# Mutations in a nanobody directed at an integron gene cassette protein

A loop tryptophan, close to a second tryptophan on a strand, distinguished the site addressed on the target, an integron gene cassette protein from Actinomycetes. All structures and effects on binding described here were computed, and none was measured.

Target sequence: MTHEVLRGVAWPYPDGQFPQHLGIVVHRTVLEGEEPARLVTHWDDGDWTMADGVNDPNGNAALVCVEHMVAMDDTLAPLATMPPGTQAWRWKSSDPWTIEPHEIEAQA

Starting nanobody (VHH): QLQLVESGGGLVQAGGSMRLSCAASGSITTDIMGWHRQAPGKQRELVAAIRRGSTGYDDSVKGRFTISRDNTKNTVYLQMNSLKVEDTAVYYCARFTISKGYELYWGQGTQVTVSS

Numbering runs sequentially along each chain, and residues belong to the nanobody unless labelled as the target's. Initially, CDR2 lay against these tryptophans, target W91 and W89, while CDR3 covered the strands around target L39 and T49 and the target's G53–P57 loop. At each step, a script mutated the running best.

## Step 1: R51->Y + K100->R

R51 in CDR2 hydrogen-bonded to target Q87, rested on target W89 and formed a salt bridge with target E100. K100 in CDR3 lay against target W43 and paired with target D45 and D47. Predicted affinity increased greatly, and the double mutant became the running best.

Y51 hydrogen-bonded to target Q87 and E100 and packed against target W89 and E100. R100 moved to target I104 and the backbone of target E105. Nearby, I98 reached target L39, and S99 gained hydrogen bonds to target H102 and E103. Tyrosine probably suited its mixed surroundings by offering both a ring and a hydroxyl, although this step did not separate the two mutations.

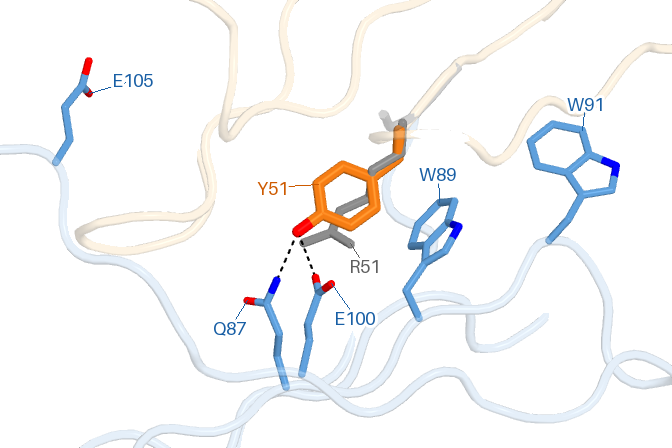
R51->Y beside target Q87, W89, W91, E100 and E105, with the old side chain gray, the new one orange and target residues blue. The close-ups each come from a single predicted structure, whose polar contacts are dashed; only those that persist from model to model count as bonds in the text.

## Step 2: G56->D

G56 in CDR2 only grazed target W91. With aspartate there, predicted binding was stronger, and the mutation was carried forward. D56 packed against target W91 and formed a salt bridge with target K92, while I32 and Y51 also gained contact with that tryptophan. Fuller coverage of its broad ring, which glycine has no side chain to provide, may explain the gain.

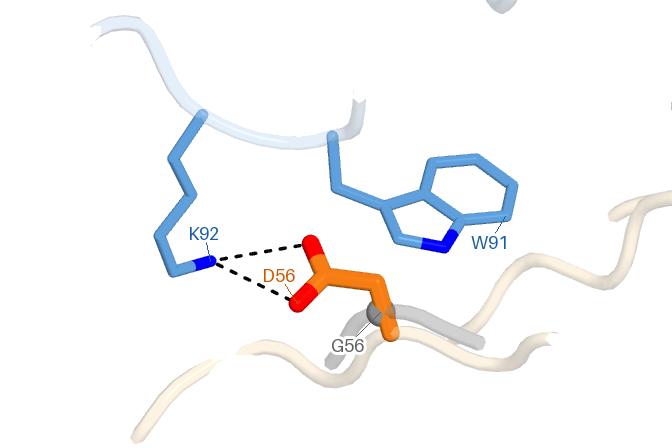
G56->D with target W91 and K92.

## Step 3: R100->M

R100 lay against target I104 and Q107 and hydrogen-bonded to the backbone of target E105. Methionine left predicted affinity essentially unchanged, and the running best kept arginine. M100 merely brushed target W43 and I104, suggesting that arginine's charge and contacts contributed little overall.

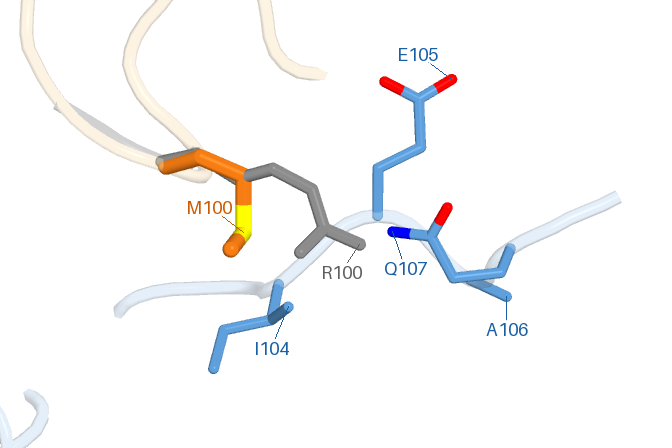
R100->M with target I104, E105, A106 and Q107.

## Step 4: Y51->R

Y51 touched target W89, W91 and E100 and hydrogen-bonded to target Q87 and E100. Restoring arginine was predicted to diminish binding sharply, so tyrosine stayed.

R51 still met both tryptophans and formed a salt bridge with target E100, but the bond to target Q87 disappeared, as did bonds from S99 and R100 to the target backbone. This reversal isolated Y51 as important. Its rigid ring and hydroxyl apparently fitted better than a flexible, complementary charge.

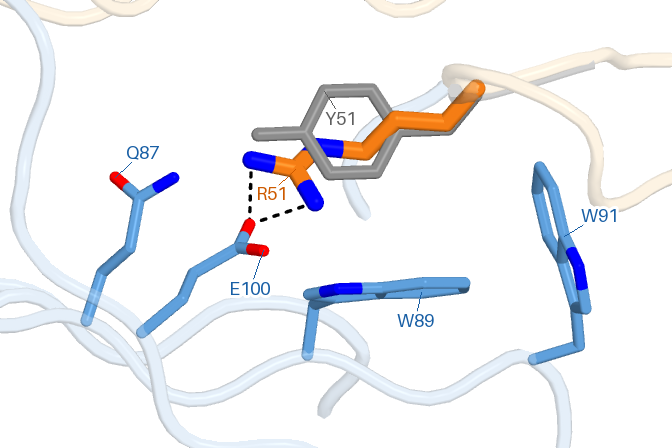
Y51->R with target Q87, W89, W91 and E100.

## Step 5: G101->W

G101 in CDR3 made marginal contact with target W43. The tryptophan variant was predicted to bind worse and was dropped. W101 only skimmed target W43 and T49, while S99 lost contacts with target E103, I104 and E105. The bulky residue may have distorted the loop without finding a surface of its own.

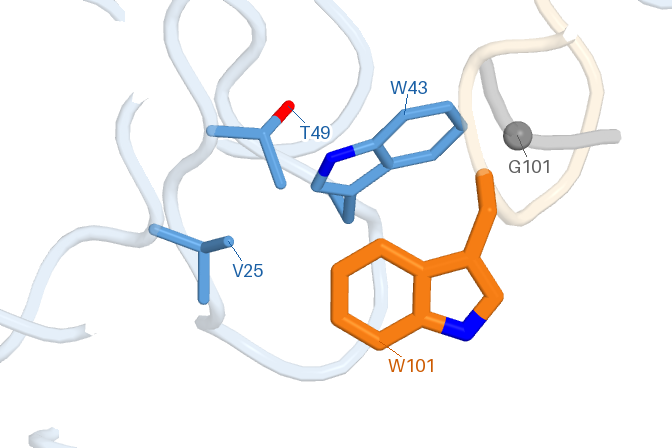
G101->W with target V25, W43 and T49.

## Step 6: I50->L

I50 in CDR2 scarcely reached target W91. Predicted binding was similar with leucine, and the running best stood. L50 remained just as peripheral, although R52 gained contact with target W89. Exchanging similar hydrophobic side chains probably altered little that the target encountered.

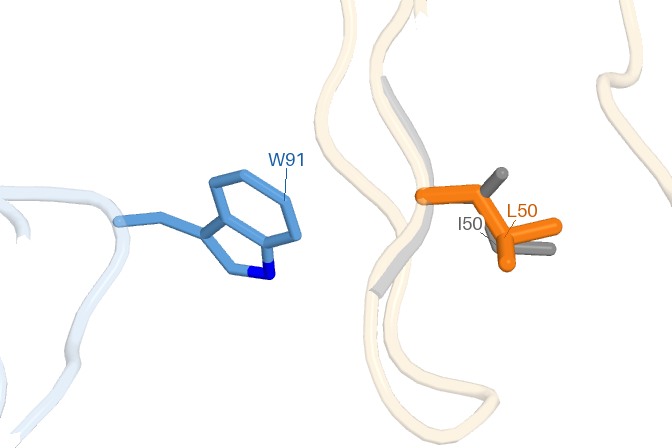
I50->L with target W91.

## Step 7: L104->A

L104 in CDR3 rested on target N55 and D56. Predicted affinity decreased on shortening it to alanine, and leucine was retained. A104 touched only target D56, F96 shifted from target P57 to target V54 and N55, and S99 lost its bond to target H102. Leucine's bulk likely both covered the target loop and helped position CDR3.

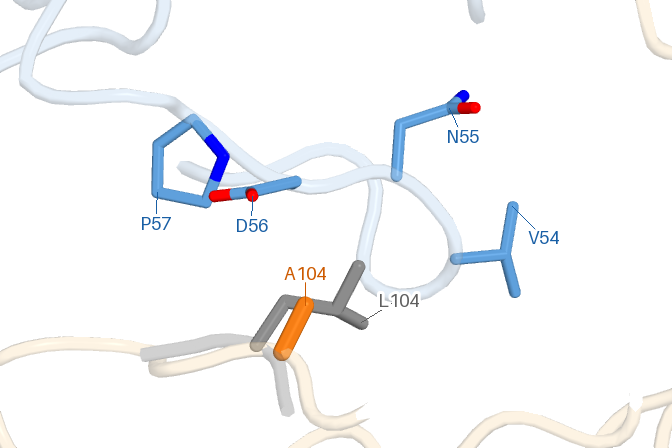
L104->A with target V54, N55, D56 and P57.

## Step 8: S54->Y

S54 in CDR2 sat against target W89 and hydrogen-bonded to target W91. Predicted binding was much weaker with tyrosine, which was discarded. Y54 contacted both tryptophans and bonded to target D95, but Y51 lost its packing against target W91 and E100, and framework H36 lost a bond to the backbone of target V54. The larger ring seemingly made its contacts at the expense of more valuable ones.

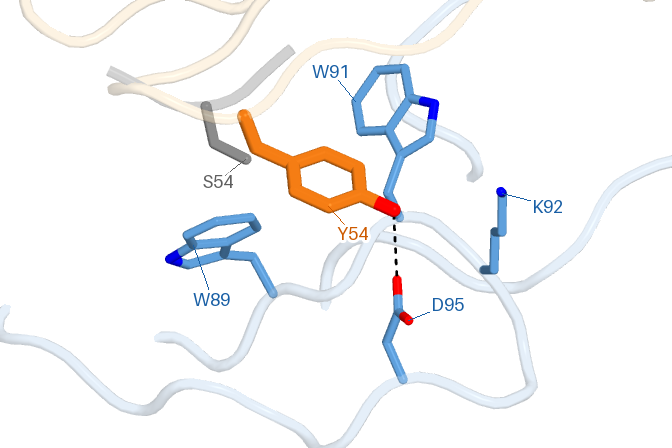
S54->Y with target W89, W91, K92 and D95.

## Step 9: T55->P

T55 in CDR2 lay at the fringe of target W91. Proline made no appreciable difference to predicted affinity and was not adopted. P55 stayed at the fringe, and the S54 backbone gained a hydrogen bond to target W91. The loop apparently tolerated proline's restricted geometry.

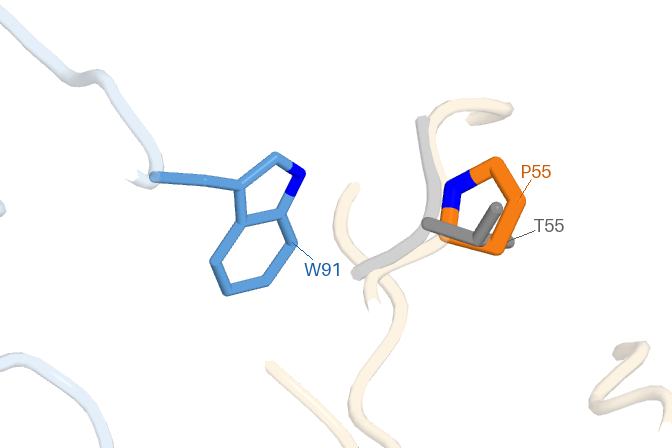
T55->P with target W91.

## Step 10: S27->Q + Y102->L

S27 in CDR1 hydrogen-bonded to target E105. Y102 in CDR3 nestled among target L39, T41, W43, T49, M50, A51 and P57, hydrogen-bonding to both threonines. Together, the mutations were predicted to diminish binding, and neither was kept.

Q27 had no persistent target contact, and L102 retained only target W43. Leucine lacks tyrosine's reach and hydroxyl, a plausible cause of the decline, but the lost S27 bond could also have contributed.

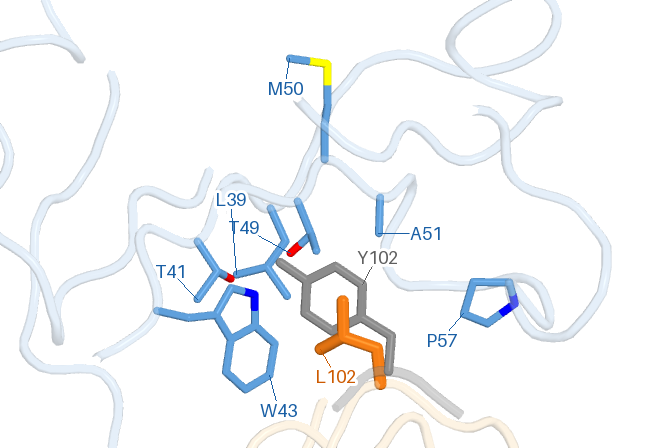
Y102->L with target L39, T41, W43, T49, M50, A51 and P57.

## Step 11: R100->Y

R100 contacted target I104 and Q107 and the backbone of target E105. The tyrosine variant was predicted to bind about equally well, leaving the running best in place. Y100 preserved the contact with target I104 and the bond to target E105. As with methionine, a positive charge appeared dispensable here.

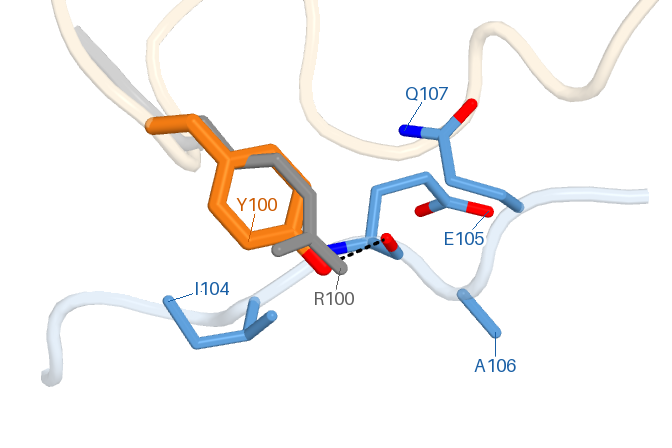
R100->Y with target I104, E105, A106 and Q107.

## Step 12: D56->Y

The nanobody's D56 lay against target W91 and paired with target K92. Predicted affinity held steady with tyrosine, so aspartate remained. Y56 kept the tryptophan contact without the salt bridge, suggesting that packing mattered more than charge at this position.

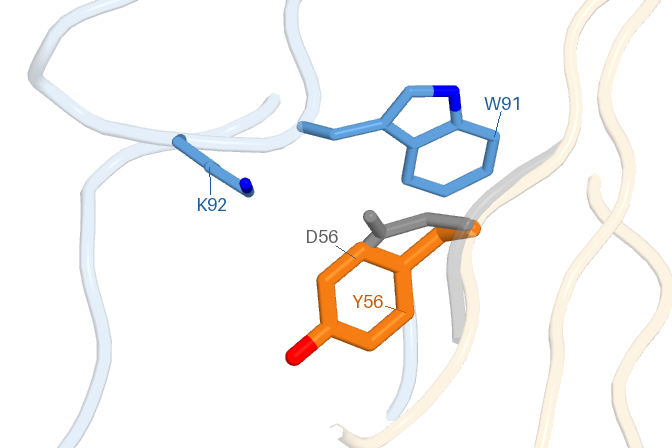
D56->Y with target W91 and K92.

## Step 13: R52->Y + L104->K

R52 in CDR2 formed salt bridges with target E100 and E103, and L104 covered target N55 and D56. Predicted binding was far weaker, and the pair was rejected. The complex could not be modelled reliably, so no new contacts could explain the result. Removing the salt bridges, replacing leucine's hydrophobic surface, or both may have been responsible.

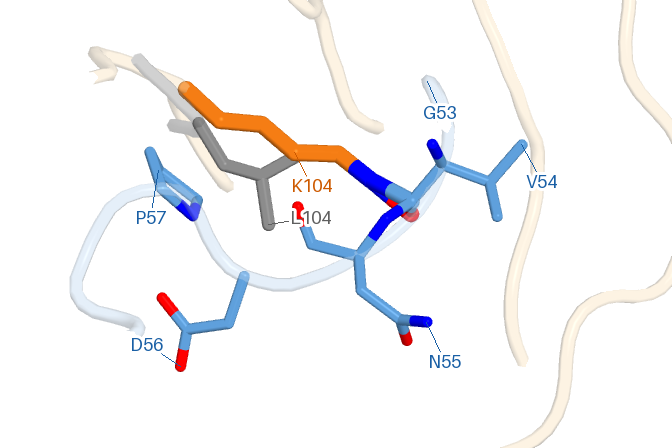
L104->K with target G53, V54, N55, D56 and P57.

## Step 14: Y57->W + Y102->W

Y57 in CDR2 had no lasting target contact, whereas Y102 packed broadly and bonded to target T41 and T49. Predicted affinity decreased steeply, and both tyrosines were retained.

W57 hardly reached target K92. W102 shifted toward target V25, V26 and H27, giving up target L39, T41 and W43 along with the hydrogen bonds. A poor fit of the larger ring at 102 seemed the likelier cause, although neither mutation was tested alone.

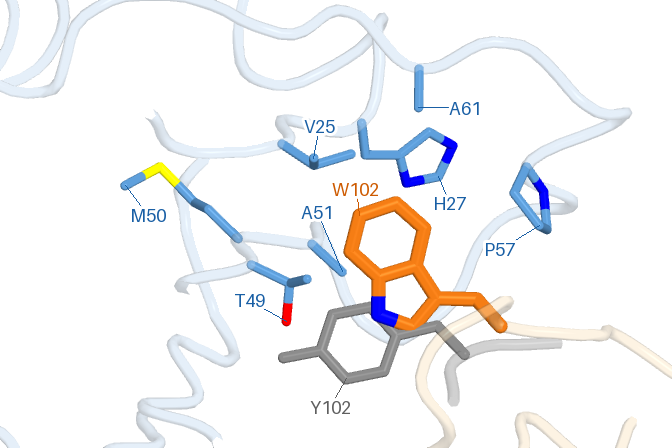
Y102->W with target V25, H27, T49, M50, A51, P57 and A61.

## Step 15: F96->M + I98->Q

In CDR3, F96 rested on target G53 and P57, and I98 on target L39. The double mutant was predicted to bind much worse and was set aside.

M96 touched target G53 and V54, while Q98 left target L39 and bonded to target Q87 and H102. Y51 also lost its contacts with target E100. The new polar bonds apparently did not repay the disturbed hydrophobic packing, but each mutation's share remained unresolved.

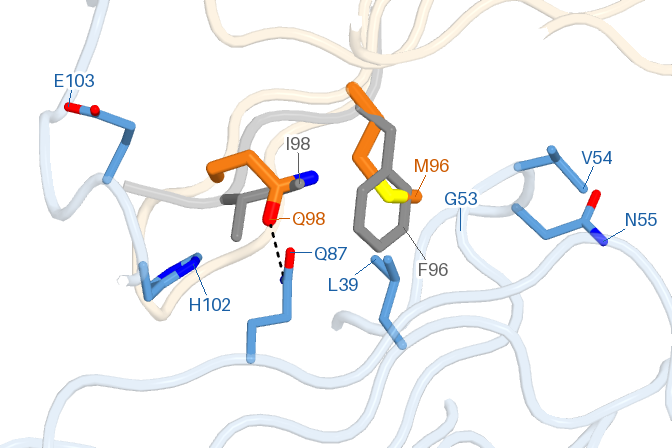
F96->M + I98->Q with target L39, G53, V54, N55, Q87, H102 and E103.

## Step 16: Y57->D

Y57 made no consistent contact with the target. Predicted binding was about the same with aspartate, and the running best was unchanged. D57 likewise found no partner, which probably explained the tolerance. New contacts from T29 to target E105 and from F96 to target V54 brought no evident benefit.

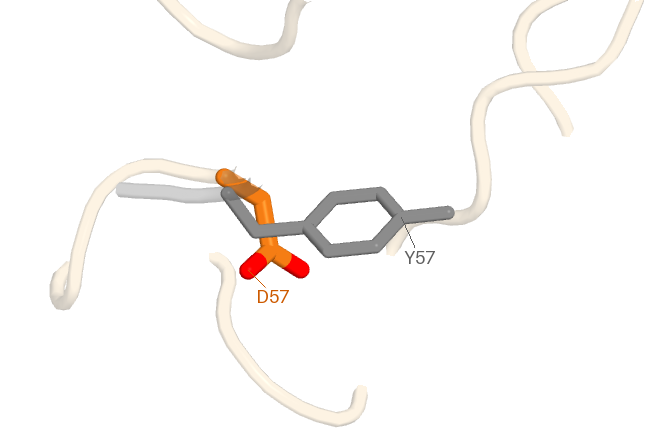
Y57->D, with no target residue near enough to be drawn.

## The design carrying R51->Y + G56->D + K100->R

The best design overall emerged from step 2. Its predicted binding was far stronger than that of the starting nanobody, and its interface was modelled with confidence.

Final sequence: QLQLVESGGGLVQAGGSMRLSCAASGSITTDIMGWHRQAPGKQRELVAAIYRGSTDYDDSVKGRFTISRDNTKNTVYLQMNSLKVEDTAVYYCARFTISRGYELYWGQGTQVTVSS

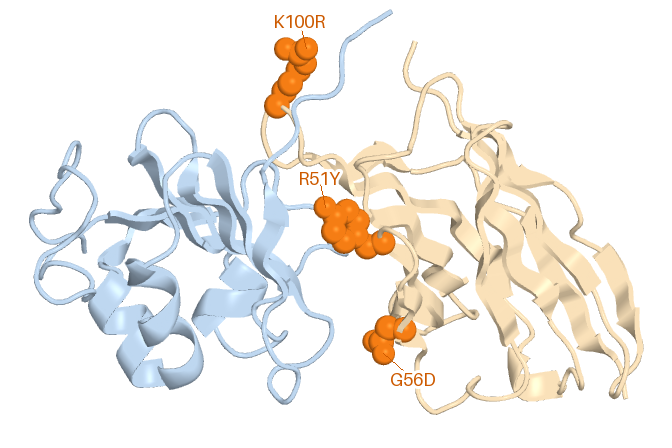
The final complex, with the target pale blue, the nanobody pale orange and side chains differing from the start as orange spheres.

In CDR2, the predictions favored tyrosine at 51, packing against target W89 and W91 while bonding to target Q87 and E100. They also favored a small serine at 54 and a side chain at 56 able to cover target W91, whether aspartate or tyrosine. In CDR3, they favored glycine at 101 and leucine at 104 against target N55 and D56. Paired mutations suggested, less conclusively, keeping Y102 bonded to target T41 and T49, hydrophobic F96 and I98 on target P57 and L39, and positive R52 beside target E100 and E103.

Positions 50, 55, 57 and 100 tolerated the substitutions tried singly. The predictions argued against arginine at 51, large aromatics at 54 or 101, and trimming 104 to alanine, each of which also cost contacts elsewhere in the interface.